User: A helical phenylalanine sits in the middle of the site on this target, a DUF7344 domain-containing protein from Natrinema. A 73-residue minibinder is modelled against it.

Target sequence: MGGDRAELDPFALSSAVDDRPVDDVFRLLASPTARATIVYCHQQPSPAVEELADVIAGVAASADGTIASPADRDRIRIQLYHETLPRLEDMGLLAFDRESGDVTETSIPESILDCLRAVE

Starting binder: MPRRRKLSPEEKRRLSRKYWGIFGKYGEKVEKGKATEETFQEFLEGFIRSAGVDPEDAKELAKEFYREYREER

What surrounds that ring?

Model: Target F26 lies among hydrophobic V22, L29, C115 and V119, with charged D23, R27 and R35 nearby. All structures and outcomes here are computed predictions, with no laboratory measurements behind them. Each round is compared with the reference, the best design so far.

User: The first substitution is F23H. Binder F23 packs against target C115 and V119. What happens?

Model: The variant is far inferior by the score and has no reliable pose. Histidine is smaller and more polar, and probably suits this greasy patch poorly.

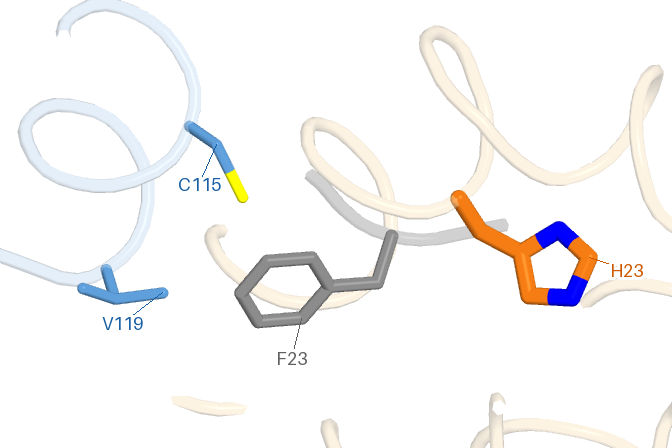
F23H beside target C115 and V119, with the old side chain gray, the new one orange and target residues blue. Throughout, dashed lines are the polar contacts of just the one model drawn; only those that persist from model to model count as bonds in the text.

User: And P2W/G33A? Binder P2 touches target T66, while G33 has no steady partner.

Model: It is inferior by a wide margin, without a credible placement. Tryptophan's bulk or the loss of a flexible loop glycine could be responsible.

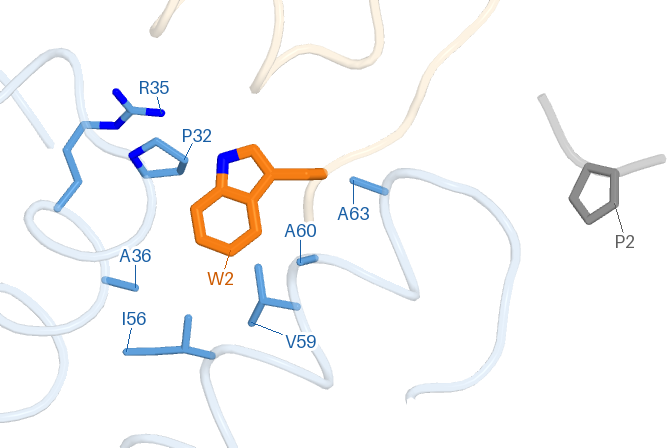
P2W overlaid on the reference pose, near target P32, R35, I56 and V59.

User: What about F23E/A35V/E42A? Besides F23's contacts, binder A35 rests on target V22 and F26, and E42 grazes target R27 and A30.

Model: Far inferior, with the pose uncertain. A charge at binder position 23 plausibly repeats histidine's problem, though the other substitutions may contribute.

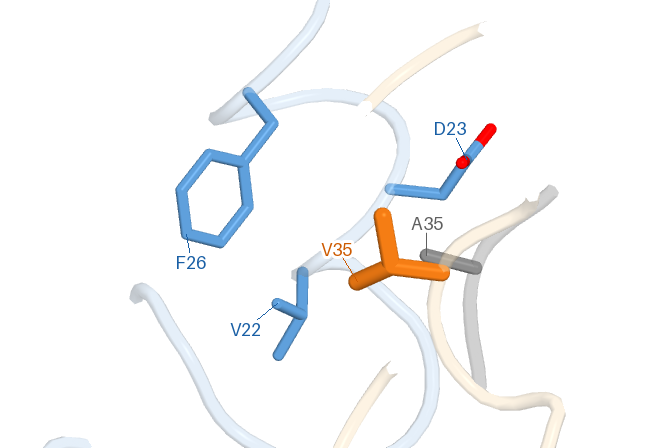
A35V with target V22, D23 and F26.

User: K29E/A35E/E42Q changes two of those positions again, plus binder K29, which lies against target V22.

Model: By the score it is greatly inferior, and no dependable complex emerges. Two new carboxylates near hydrophobic V22 and acidic D23 on the target may be unwelcome, but neither is tested alone.

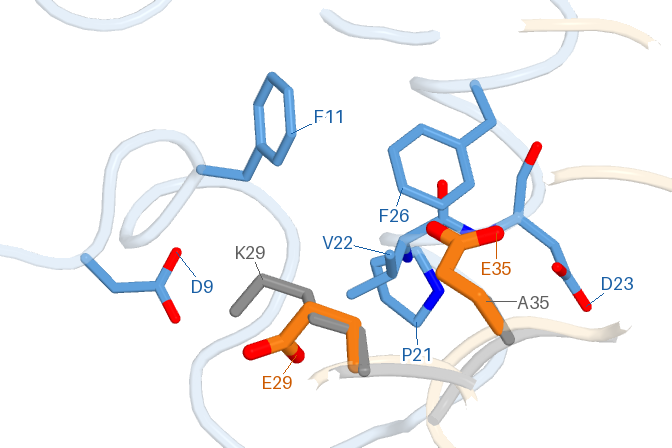
A35E and K29E overlaid on the reference pose, near target F11, V22, D23 and F26.

User: In K34E/T39S, binder K34 brushes target V22 and D23. Binder T39 packs on target D23, F26 and R27, hydrogen-bonding to R27.

Model: This pair is superior and becomes the reference. Binder S39 keeps the packing but hydrogen-bonds to target D23, and binder E42 gains a salt bridge with target R27. Binder E34 remains peripheral. The rearranged polar network may explain the gain, though credit cannot be divided.

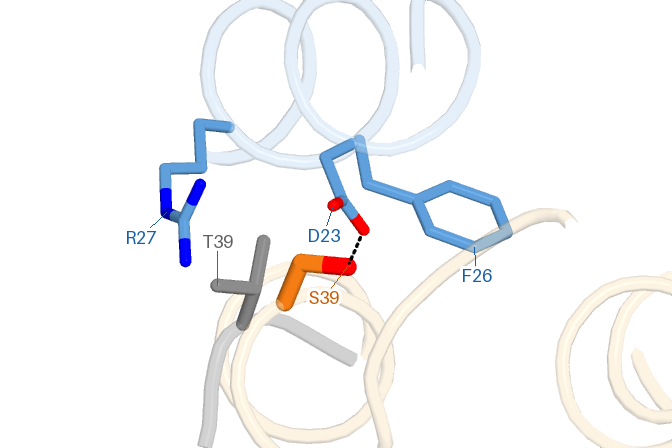
T39S among target D23, F26 and R27.

User: How does T36D/S39T/F43Y fare? Binder T36 and S39 hydrogen-bond to target D23, and F43 packs against target F26, L29 and C115.

Model: It is markedly inferior, lacking a trustworthy pose. The starting design accommodates T39, so likelier causes are an aspartate facing target D23 or a tyrosine hydroxyl among hydrophobic neighbours.

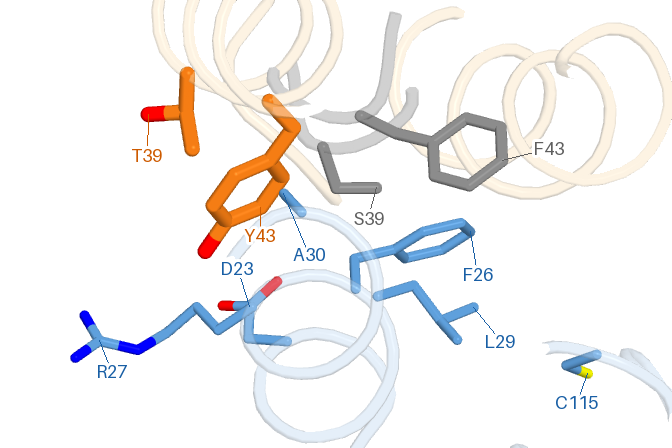
F43Y and S39T with target D23, F26, L29 and C115.

User: T36D/F40L alters that same partner of target D23, along with binder F40, which contacts target F26.

Model: The result is far inferior, again with no convincing placement. Repulsion from target D23 would fit both T36D variants, although losing the F40 ring could also matter.

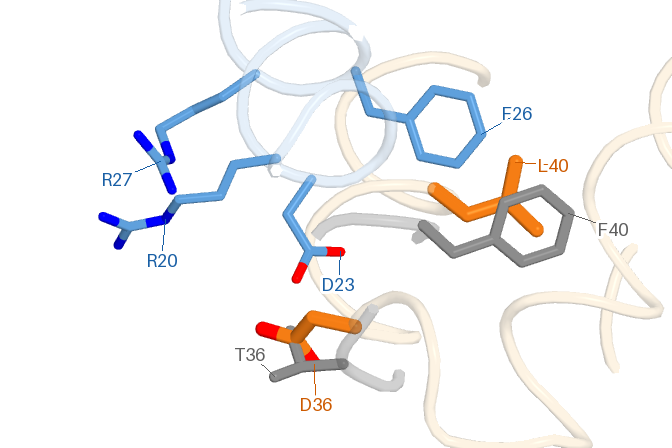
T36D and F40L near target R20, D23, F26 and R27.

User: What does Y26L do? Binder Y26 packs against target F11, F26 and C115.

Model: It is inferior by the score. Leucine touches target L13, S14 and F26 but misses F11 and C115, and binder F43 also loses C115. Tyrosine's longer ring seems better able to span this surface.

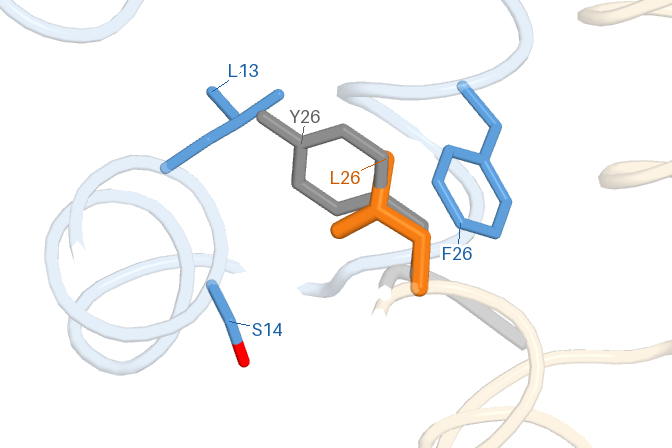
Y26L with target L13, S14 and F26, the old binder overlaid on the new pose.

User: And M1S? Binder M1 only skims target D64.

Model: The score rates it superior, so it is carried forward. Serine has no lasting target contact, leaving the gain unexplained by the interface.

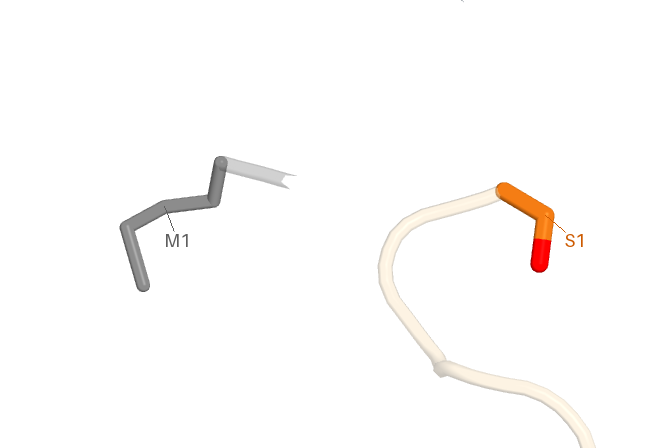
M1S, with the old binder overlaid on the new pose and no target residue close enough to draw.

User: Next is I22L/F47I/F65M. Binder I22 touches target A118 and V119, F47 touches target R35, L116 and V119, and F65 has no steady partner.

Model: This trio is superior and takes over as the reference. Binder L22 keeps both contacts, I47 keeps target R35 and V119, and M65 stays off the interface. Target V119 gains binder F43 and loses binder F23. Repacking around that valine may help, but no substitution is isolated.

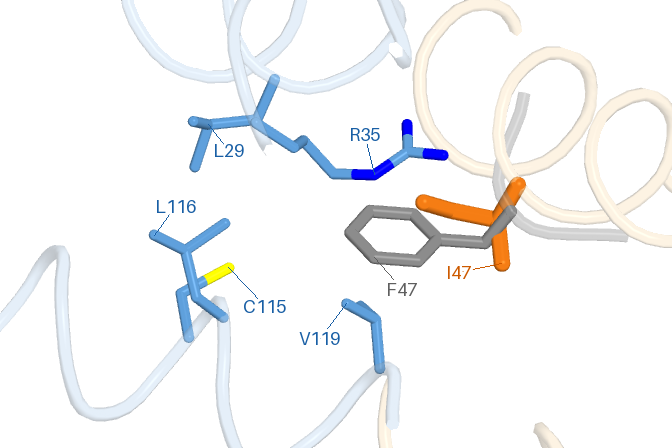
F47I among target L29, R35, L116 and V119.

User: What of Y26L/S50D? Binder Y26 now also hydrogen-bonds to the backbone of target C115, and binder S50 to target R35.

Model: It proves far inferior, with no reliable pose. Leucine cannot make tyrosine's hydrogen bond, which probably accounts for part of the loss.

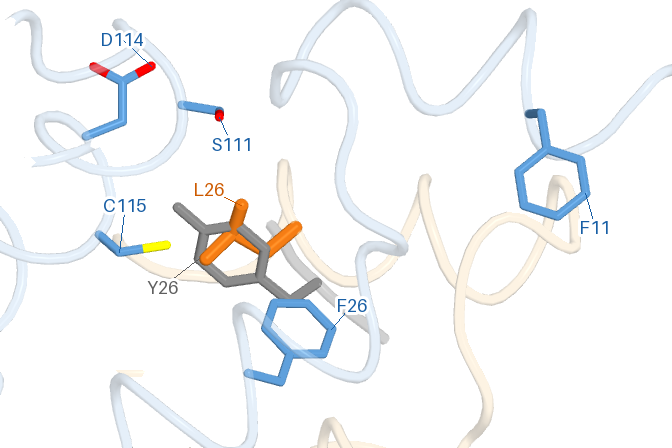
Y26L with target F11, F26, D114 and C115.

User: And S50D alone, replacing the serine bonded to target R35?

Model: Inferior by the score, even though binder D50 forms a salt bridge with that arginine. The cost of stripping water from a carboxylate may outweigh the pairing; the contacts alone do not explain it.

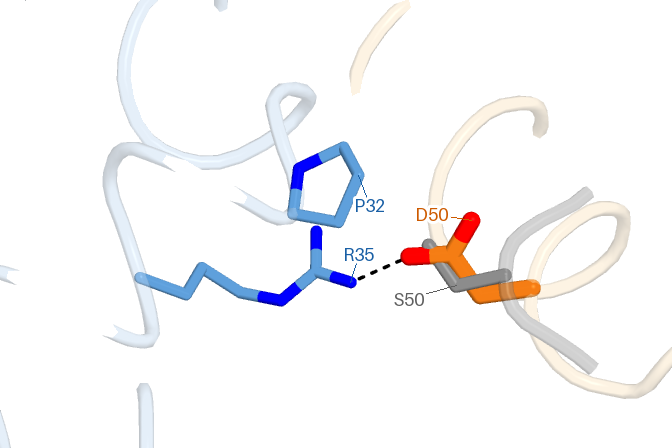
S50D beside target P32 and R35.

User: In Y19L/K29Y/E60S, binder Y19 lies on target V119, K29 on target F11 and V22, and E60 has no steady contact.

Model: The combination is inferior by a large margin. Binder Y29 keeps lysine's partners, adds target P10 and hydrogen-bonds to target D9, while S60 stays uninvolved. However, binder positions 19, 22 and 43 all lose target V119, and T36 loses target R20. Uncovering the valine may be the main cost.

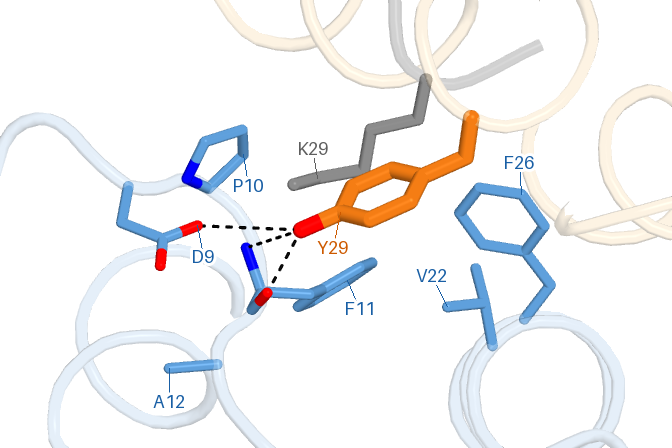
K29Y with target D9, P10, F11 and V22.

User: How about K29Y/S50D, changing the binder's partners for target F11, V22 and R35 together?

Model: It is far inferior, and the pose shifts. Binder Y29 lies on target V17, V22 and F26, while D50 meets target P32 instead of R35. Binder Y26 trades target F11 and C115 for a hydrogen bond to D23, and binder A35 loses target F26. New contacts from binder L22 and K25 to that ring apparently cannot compensate.

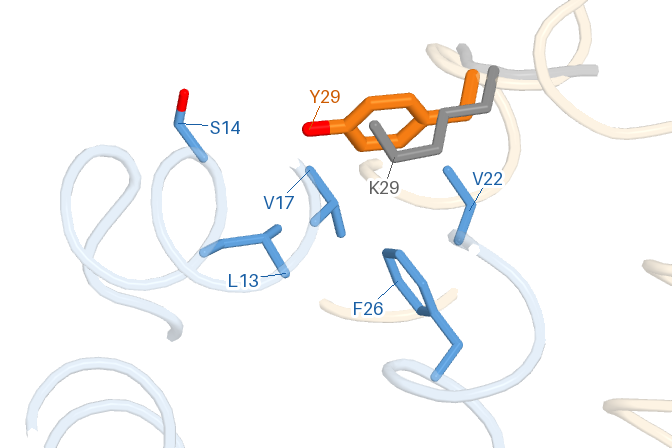
K29Y with target V17, V22 and F26, the old binder overlaid on the new pose.

User: Y26L/S50D/D57E replaces the binder's hydrogen-bond partners for target C115 and R35, plus binder D57, which has no steady contact.

Model: The score marks it heavily inferior, and its placement is uncertain. It resembles Y26L/S50D, so D57E offers no evident rescue.

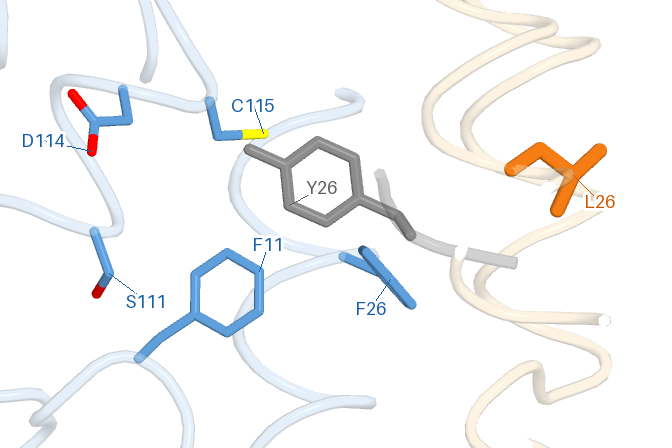
Y26L overlaid on the reference pose, near target F11, F26 and C115.

User: And Y26L/K29Y, where both original binder residues touch target F11?

Model: It is inferior. Binder L26 retains only target F26. Binder Y29 packs widely and hydrogen-bonds to the target backbone from P10 to L13, while binder K18 and Y19 bond to the backbone of target E120 and V119. Yet binder T36 and E42 lose packing around target D23 and R27. Peripheral additions seemingly do not replace central contacts.

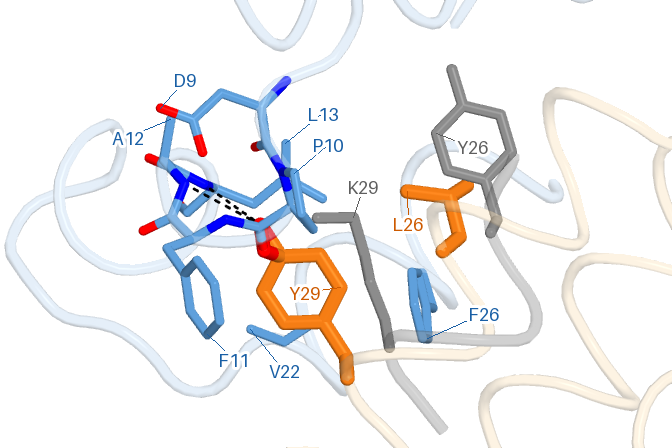
K29Y and Y26L with target P10, F11, L13, V22 and F26.

User: What about Y19L/K29Y/S50D, at binder positions touching target V119, F11, V22 and R35?

Model: It is about level by the score, and the reference stays. Binder L19 loses target V119, but binder K18 packs there and hydrogen-bonds to its backbone. Binder Y29 touches target P10, F11 and V22, D50 salt-bridges target R35, and E42 loses packing on target R27. Renewed cover of the valine may help, though the contacts do not fully explain why this fares so much better than K29Y/S50D.

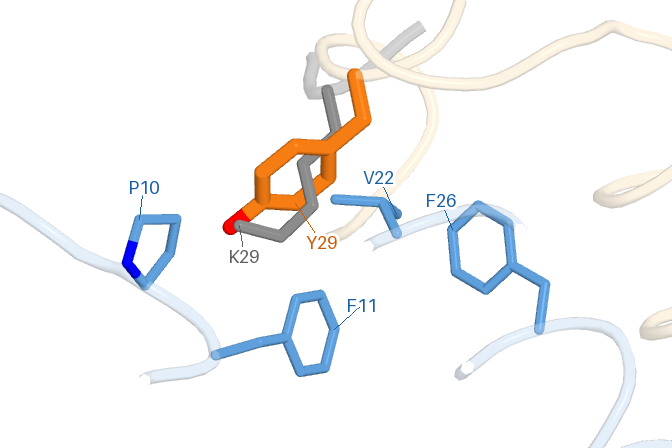
K29Y with target P10, F11, V22 and F26.

User: Which design is best overall?

Model: The one carrying M1S/I22L/K34E/T39S/F47I/F65M. It is far superior to the start by the score, with a confidently predicted interface.

Final binder: SPRRRKLSPEEKRRLSRKYWGLFGKYGEKVEKGEATEESFQEFLEGIIRSAGVDPEDAKELAKEMYREYREER

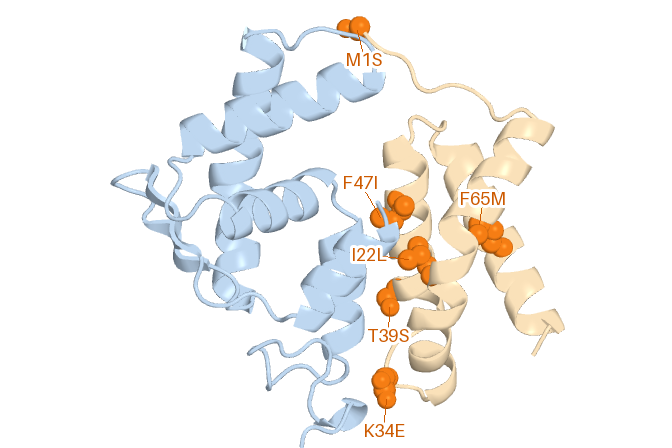
The final complex, target pale blue and binder pale orange, with side chains that differ from the start as orange spheres.

User: What does this target want from a binder?

Model: The predictions favor enclosing target F26 with aromatic binder residues Y26, F40 and F43, alongside small A35. Binder Y26 also supplies a hydrogen bond to the backbone of target C115, and binder K29 covers target F11 and V22. Around target V119, they favor hydrophobic cover from binder Y19, L22, F43 and I47.

At the polar rim, they favor small hydroxyl side chains: binder T36 and S39 for target D23, and binder S50 for target R35. Binder E42 pairs with target R27.

They disfavor polar replacements for binder F23 and leucine at binder position 26. Acids at binder positions 35 and 36 look risky, though tested only in combinations. Neither tyrosine at binder position 29 nor aspartate at 50 yields a superior design, so an extra contact or salt bridge need not mean stronger predicted binding.